Client: This site on a Cytophagales HesB family protein combines exposed strand backbone, hydrophobic side chains, an acidic stretch and an arginine. How can one antibody Fv satisfy such mixed chemistry?

Target: MKLPLTVTSEALEATRQIIASKQIPKKYGLRIGIRGKGCAGSQQFLLGFDTATEQDHEYTLEGLPVYIDKAHLMYVIGLELAYETDDEGNQGFTFNNPKG

Starting Fv: VH: QVQLQESGPGLVKPSETLSLTCTVSGGSISRSNYLWGWIRQPPGKGLEWIGSIKPDGSTWYNPSLKSRVTISVDTSKNQFSLKMNSMTAADTAVYYCARKGGYVYLEGLARQVGGFDYWGQGTLVTVSS VL: QSALTQPPSVSGAPGQRVAISCTGSSANIGDDNDVHWYQQLPRTAPKLLIYGNSKRPSGVPDRFSGSQSGTSASLVITGLQPEDEADYFCQSDDESLDAMVFGTGTKVTVL

Co-folded model of the target and the binder:
Amino acid sequence: MKLPLTVTSEALEATRQIIASKQIPKKYGLRIGIRGKGCAGSQQFLLGFDTATEQDHEYTLEGLPVYIDKAHLMYVIGLELAYETDDEGNQGFTFNNPKG
Amino acid sequence: QVQLQESGPGLVKPSETLSLTCTVSGGSISRSNYLWGWIRQPPGKGLEWIGSIKPDGSTWYNPSLKSRVTISVDTSKNQFSLKMNSMTAADTAVYYCARKGGYVYLEGLARQVGGFDYWGQGTLVTVSS
Amino acid sequence: QSALTQPPSVSGAPGQRVAISCTGSSANIGDDNDVHWYQQLPRTAPKLLIYGNSKRPSGVPDRFSGSQSGTSASLVITGLQPEDEADYFCQSDDESLDAMVFGTGTKVTVL
């Protein structure tokens, strides 16, 4: 099943390092979604490790299970999940618009 | 690093239209997943959100101002703009442009922050005959 | 005209603790909308101080902390410093207005 957003190689590697360092159980996959309602154009994204539910679309990215709640799909489709460094040297995940 | 800079006239006559531009440097409006907003502050008063725009042109406006406000974006110039019609003395304020993230993290690992994280220096707009 | 309600002023001596309340409604803070806080030093633009209810951007001291419960939020400054004398604003989204709303603002005075 084709993943509806881009995940950069850096983001995938960072995810694998977190799984190893935090010893995330194999039954868990990467959850990509939103948190809260958001309005006025605001959008709050969520990444987490979770087991699948019946509300999820299930994907596999190079051996990594990825779960996206069907209700959340429209908010993440077409985005880019990246792993970037800010102006102060802090690293972390970001959601970008790759068509920009 | 990202920087925002307001530009436009500091003096506007009553009933005329205010036109301000925010120029963004050190980052790309079109590549980003941010909201780009206008906020004003009357002298000695609090902050009032005017409206925001996404790179795709979608807009949200303060309902009390919506009938006379237009926000637009020019991604080729990396700018976004504010037009406010029918200015009155009550519209005298410092006008700020700012960037807002709508992101929530995974256990503190995400780089994007929420809230208005970068602001312009502000420009005073006085409405006077 | 919707605004989040804050006390107009609070004060404390250096080293003390001050708290600033931000009271909203079920349409904003109470509708699972994050609260953000801004510090505005005299004659400067606001600066993001707290986002997502309780998270500090890089460079903000850990003596600043935020919390949210029900329809209200709170900013706490411990170990109050003279440079903390500023105006503080909360901000959230409002679902009923489809708009962003700021708090009325609180002036912190260091005695």

Consultant: All structures and binding effects here are computed, not measured in a laboratory. Numbering is sequential along each chain; antibody residues carry VH or VL, and unmarked ones are the target's.

Client: Take arginine in place of VH Leu106, aspartate in place of VH Glu107 and asparagine in place of VH Gln112, all in CDR3. The leucine rests on Leu47, Gly48 and Phe49; the glutamine hydrogen-bonds to Phe95's backbone. Does binding improve?

Consultant: No, predicted binding stays about the same, so the starting design stands. None of the new residues makes steady contact, which suggests the old contacts are dispensable.

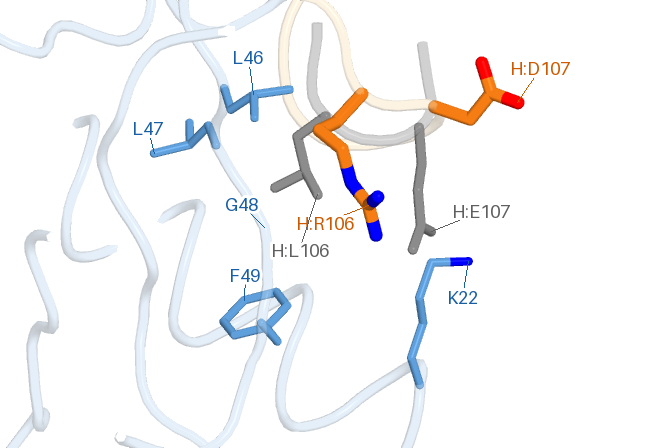
Arginine at VH 106 and aspartate at VH 107 near Lys22 and Leu47, with old side chains gray, new orange and target blue. The close-ups each come from a single predicted structure, whose polar contacts are dashed; the text follows the consensus of the predictions, so the two can differ.

Client: Consider serine in place of VH Asp56 in CDR2, threonine in place of VH Gly102 and histidine in place of VH Arg111 in CDR3. That arginine pairs with Glu84 and bonds backbone to backbone with Phe93. Does the grip weaken or strengthen?

Consultant: The modelled grip strengthens, making this the best design so far. The serine meets Gly100, while threonine and histidine only graze the target. The pose shifts, bringing VH Arg31 to Asp87 and VH Tyr118 to Glu88, which may explain the gain.

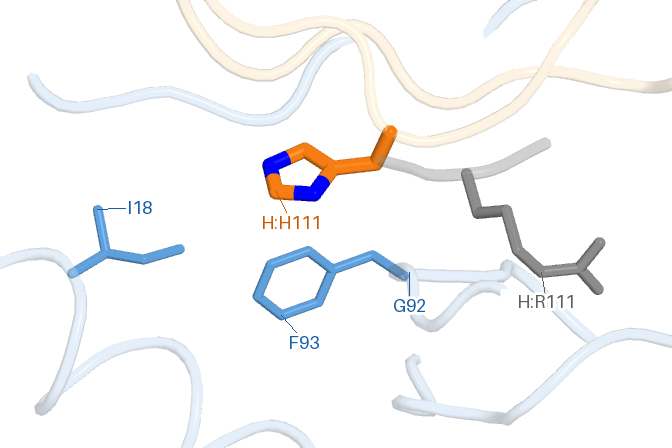
Histidine in place of VH Arg111 near Gly92 and Phe93, poses overlaid.

Client: How does a design compare with phenylalanine in place of VH Ser32 in CDR1, plus tyrosine, glutamate and aspartate in place of VH Arg99, VH Val104 and VH Tyr105 in CDR3? The arginine pairs with Glu88; the old valine and tyrosine contact Leu47.

Consultant: It falls far short in predicted affinity, with no reliable pose. Removing a positive charge and adding negative ones probably suits this acidic neighborhood poorly.

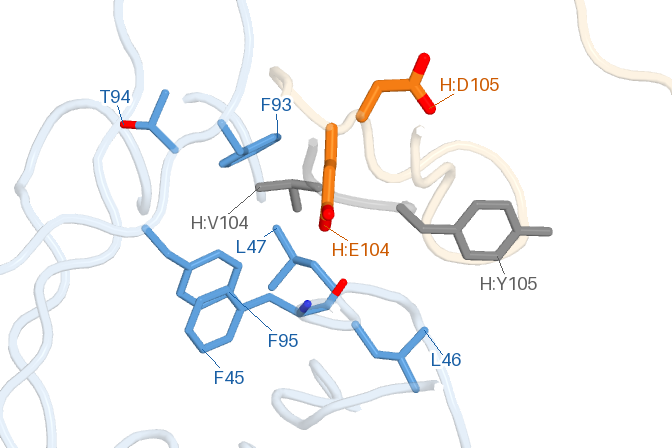
Glutamate at VH 104 and aspartate at VH 105 near Leu47 and Phe95.

Client: Take arginine, aspartate and asparagine in place of VH Leu106, VH Glu107 and VH Val113 in CDR3, with serine in place of VL Gly30 in CDR1. Only the leucine has a steady partner, Leu47. Is binding better?

Consultant: Yes, predicted binding rises, and all four carry forward. In a shifted pose, the aspartate pairs with Lys22 and the asparagine lies against Gln44. The first two replacements bring no gain in their earlier combination, so context seems to matter.

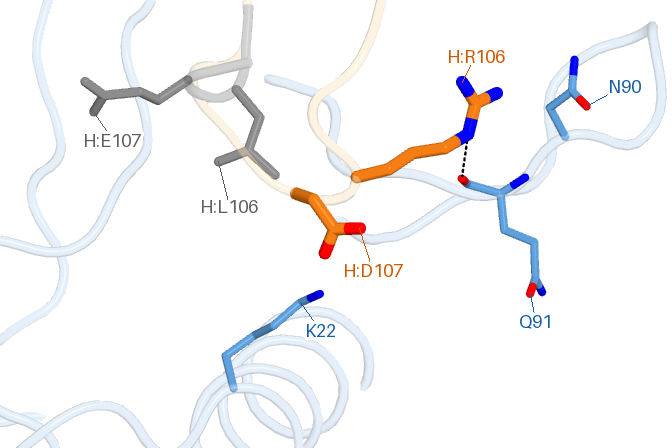
Arginine at VH 106 and aspartate at VH 107 near Lys22 and Gln91, poses overlaid.

Client: Do glycine, phenylalanine and arginine in place of VH Thr102, VH Tyr105 and VH His111 weaken or strengthen the grip? The tyrosine now brushes Leu47 and Phe93; the histidine leans on Arg35.

Consultant: They weaken the predicted grip greatly. The pose shifts, VH Arg31 loses Asp87, and the new arginine sits near Arg35, where repulsion is likely.

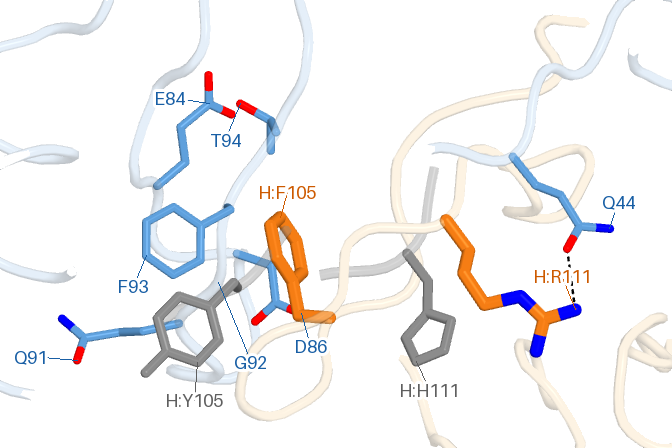
Phenylalanine at VH 105 and arginine at VH 111 with Asp86 and Gly92, poses overlaid.

Client: How do those same replacements at VH 105 and 111 fare alongside arginine in place of VH Lys100, a CDR3 residue grazing Ser42?

Consultant: Predicted affinity falls short of the best design so far. VH Arg111 now pairs with Asp86 and the phenylalanine meets Arg35, but salt bridges lost at Glu84 and Lys22 may outweigh that.

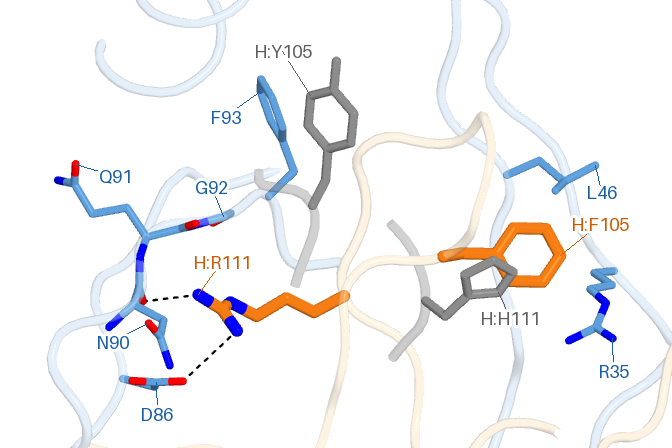
Arginine at VH 111 and phenylalanine at VH 105 near Asp86 and Arg35, poses overlaid.

Client: Consider aspartate in place of VH Tyr34 in CDR1, with phenylalanine in place of VH Leu109 and glutamate in place of VL Asp98 in the CDR3 loops. The originals respectively skim Asp87, skim Leu47 and hydrogen-bond to Ala40's backbone. Does binding improve?

Consultant: No, it is predicted to bind worse. Neither acid finds a steady partner, and phenylalanine still only skims Leu47. Losing the Ala40 bond and salt bridges elsewhere probably contributes.

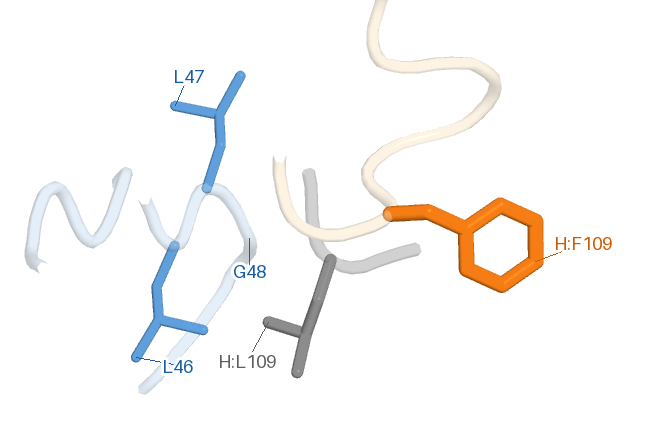
Phenylalanine in place of VH Leu109 near Leu47 and Gly48.

Client: What happens to the grip with glutamate in place of VH Arg99, and arginine in place of both VH Lys100 and CDR1's VL Asp34? VH Arg99 bridges Asp87 and Glu88; VL Asp34 pairs with Arg35.

Consultant: The computed grip weakens sharply, and no dependable pose emerges. Both charge reversals plausibly turn attraction into repulsion.

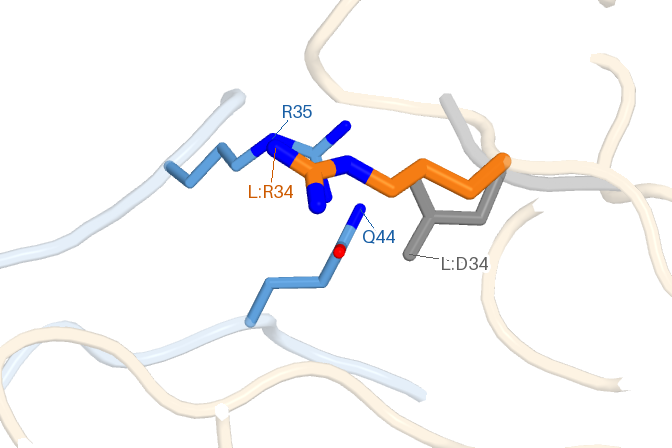
Arginine in place of VL Asp34 near Arg35, laid onto the earlier pose.

Client: How does a design compare with proline in place of VH Tyr103, phenylalanine in place of VH Tyr105 and serine in place of VL Glu95, all in CDR3 loops? Both tyrosines make only glancing contact; the glutamate rests on Cys39.

Consultant: It is predicted to outperform the best design so far, and succeeds it. Phenylalanine nestles against Leu47, Phe93 and Phe95 and pairs with Phe93's backbone. Shedding the hydroxyl may suit that hydrophobic patch, and proline, without steady contact, may shape the loop. Serine just brushes Cys39. No replacement earns sole credit.

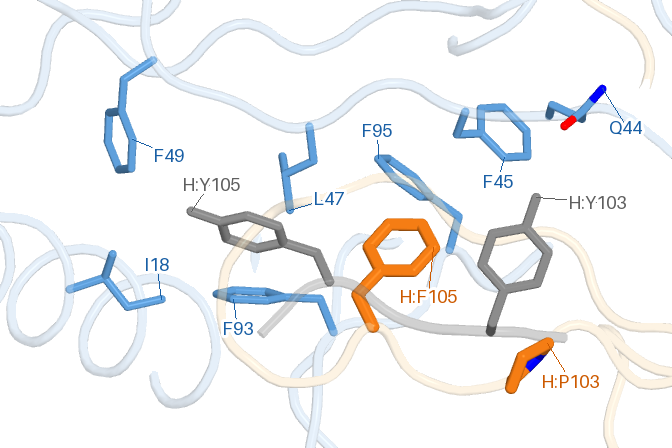
Phenylalanine at VH 105 and proline at VH 103 near Leu47, Phe93 and Phe95.

Client: Take tyrosine in place of VH Gly27 and histidine in place of VH Asn33, both lightly engaged in CDR1, plus tyrosine in place of VH Val104, which sits against Asp86 and Asn90 through Gly92. Is binding better?

Consultant: No, predicted binding is far worse. Histidine bonds to Asn96, but VH Tyr104 loses Asp86, and salt bridges to Asp87 and Glu88 break. Added bulk may be the cause.

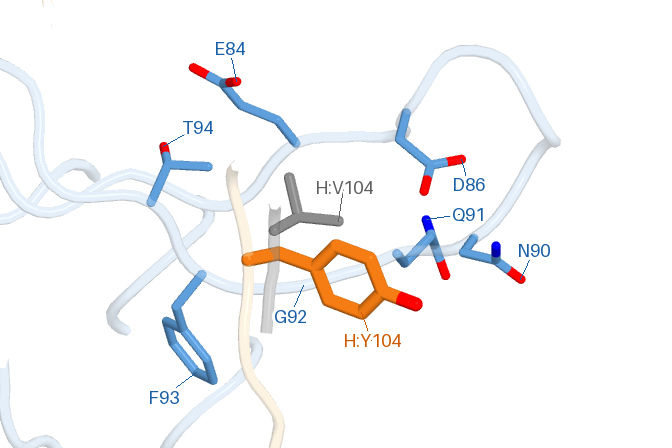
Tyrosine in place of VH Val104 near Asp86 and Asn90.

Client: Consider proline in place of VH Ser56 and, in the CDR3 loops, arginine, asparagine and glutamate in place of VH Gly108, VH Tyr118 and VL Asp93. The serine touches Gly100, the tyrosine bonds to Glu88, and the aspartate touches Cys39. Weaker or stronger?

Consultant: Much weaker, by prediction. Glutamate keeps Cys39 and arginine finds no steady partner. The contacts with Glu88 and Gly100 fade, a likely cost.

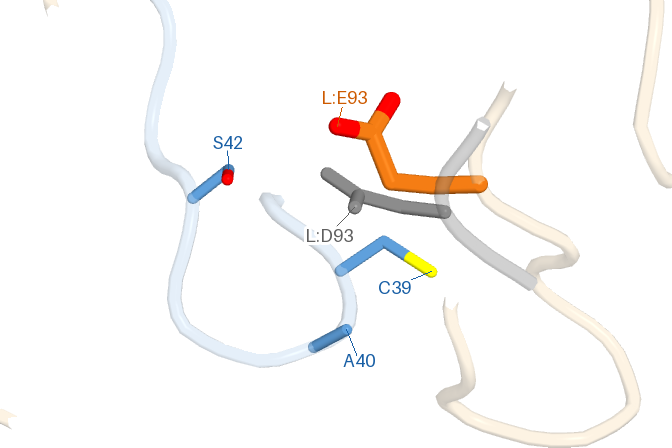
Glutamate in place of VL Asp93 near Cys39.

Client: How do alanine, proline and phenylalanine in place of VH Arg31, VH Arg106 and VH His111 fare, with leucine in place of VL Ser95? The first arginine, in CDR1, bridges Glu84 and Asp87; the second bonds to Asn90; the histidine now touches Phe45.

Consultant: Predicted affinity falls far short. Phenylalanine pairs with Phe45's backbone and leucine meets Cys39, apparently too little to offset the lost arginine interactions.

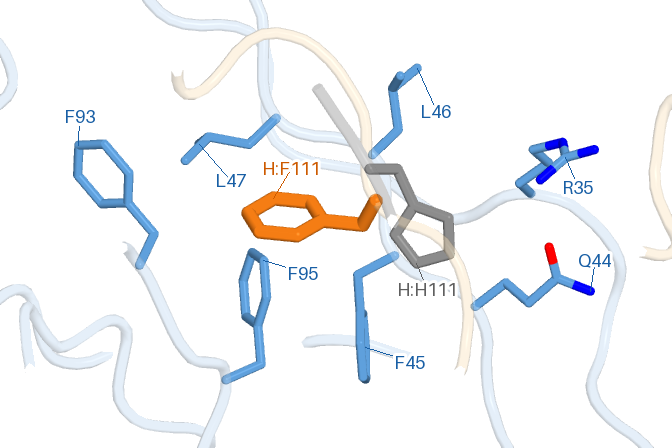
Phenylalanine in place of VH His111 near Phe45 and Leu46.

Client: Does binding improve with alanine in place of VH Gly27, arginine in place of VH Leu109 and proline in place of CDR3's VL Asp94? The originals merely graze Asp87, Leu47 and Cys39.

Consultant: No, predicted binding is far worse. Those light contacts persist and don't explain the drop, though backbone hydrogen bonds involving Asn97 and Gln44 disappear elsewhere.

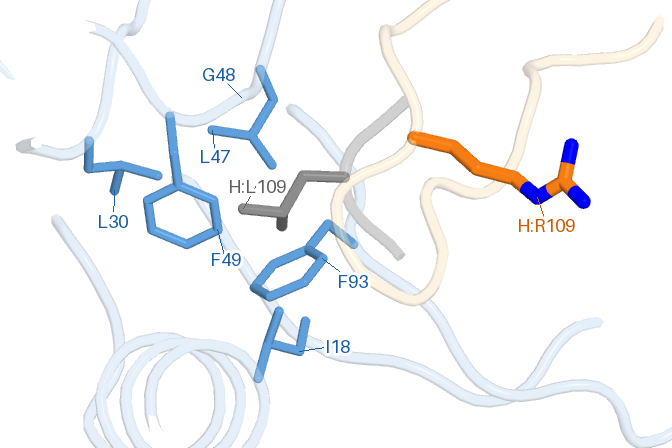
Arginine in place of VH Leu109 near Leu47 and Phe49.

Client: Take threonine in place of VH Ser32, tryptophan in place of VH Tyr118 and serine in place of VL Asp34. Their present partners are Asn97, Glu88 and Arg35. Does the grip weaken or strengthen?

Consultant: The modelled grip weakens. Both VH replacements keep their hydrogen bonds, while serine bonds to Gln44, so the missing Arg35 salt bridge is the likeliest cause.

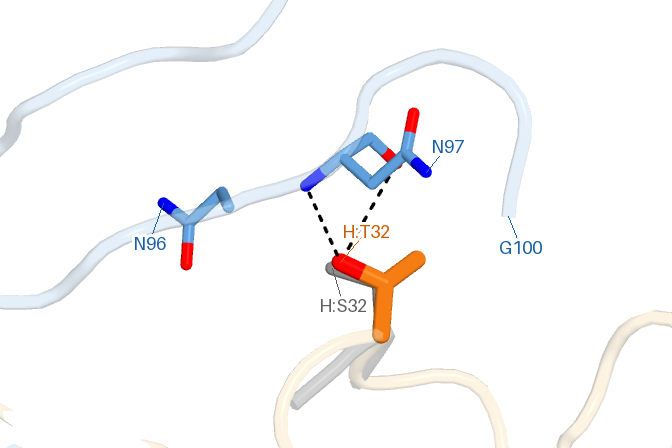
Threonine in place of VH Ser32 near Asn97 and Gly100.

Client: How does a design compare with glycine in place of VH Arg99, methionine in place of VH Phe105 and arginine in place of VL Asp34? The charged originals form salt bridges; phenylalanine occupies the hydrophobic patch.

Consultant: It falls far short in predicted affinity. Methionine preserves the patch contacts, pointing suspicion at charge: glycine abandons Asp87 and Glu88, and arginine confronts Arg35.

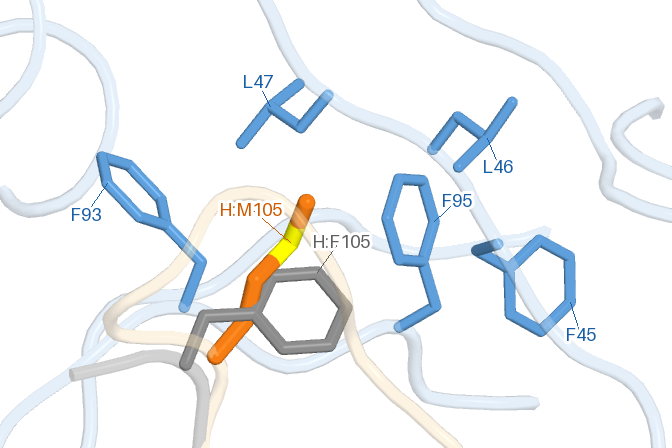
Methionine in place of VH Phe105 near Leu47, Phe93 and Phe95.

Client: Do threonine, glutamine and methionine in place of VH Val104, VH Phe105 and VH Leu109 improve binding? The originals respectively touch Asp86, fill the patch and skim Leu47.

Consultant: No, predicted binding stays about the same, so they aren't kept. Glutamine loses the hydrophobic packing but retains the Phe93 backbone bond; threonine's new hydrogen bond to Asp86 may compensate.

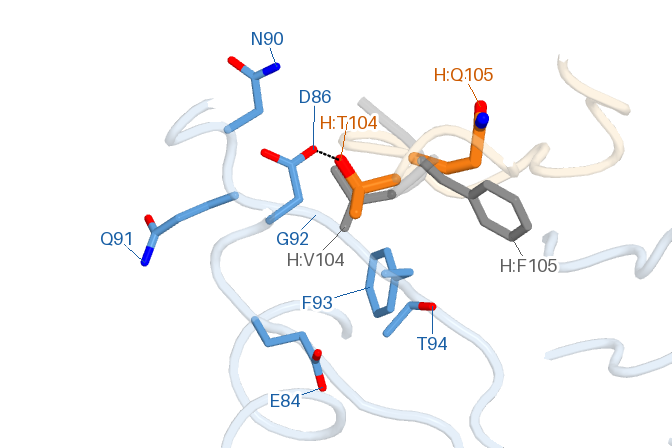
Threonine at VH 104 and glutamine at VH 105 near Asp86 and Phe93.

Client: Which design is best overall?

Consultant: The one that adds VH Pro103, VH Phe105 and VL Ser95 to the two sets retained earlier. It is predicted to bind far better than the start.

Its sequence: VH: QVQLQESGPGLVKPSETLSLTCTVSGGSISRSNYLWGWIRQPPGKGLEWIGSIKPSGSTWYNPSLKSRVTISVDTSKNQFSLKMNSMTAADTAVYYCARKGTPVFRDGLAHQNGGFDYWGQGTLVTVSS VL: QSALTQPPSVSGAPGQRVAISCTGSSANISDDNDVHWYQQLPRTAPKLLIYGNSKRPSGVPDRFSGSQSGTSASLVITGLQPEDEADYFCQSDDSSLDAMVFGTGTKVTVL

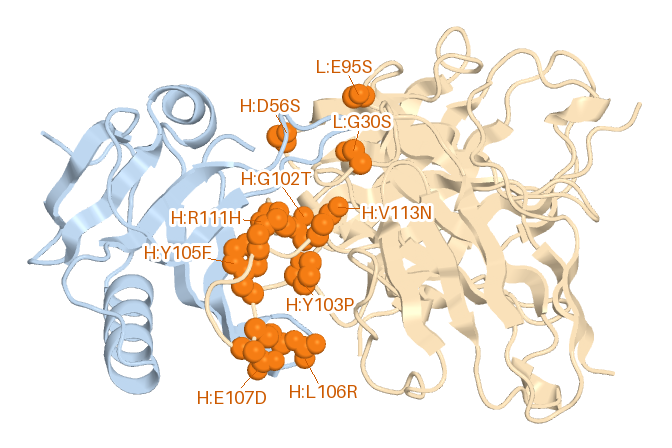
The final complex, target pale blue and binder pale orange, with side chains differing from the start as orange spheres.

Client: What does this target want from a binder?

Consultant: The predictions favor matched charges: arginines at VH 31 and 99 for Glu84, Asp87 and Glu88, an aromatic hydrogen-bond donor at VH 118, and aspartate at VL 34 for Arg35. They also favor a compact residue at VH 104 and backbone pairing between VH 105 and Phe93, where phenylalanine fits but appears replaceable. They disfavor removing or reversing those charges, adding bulk at VH 104, or restoring arginine at VH 111. Since the replacements come in groups, each preference remains an inference.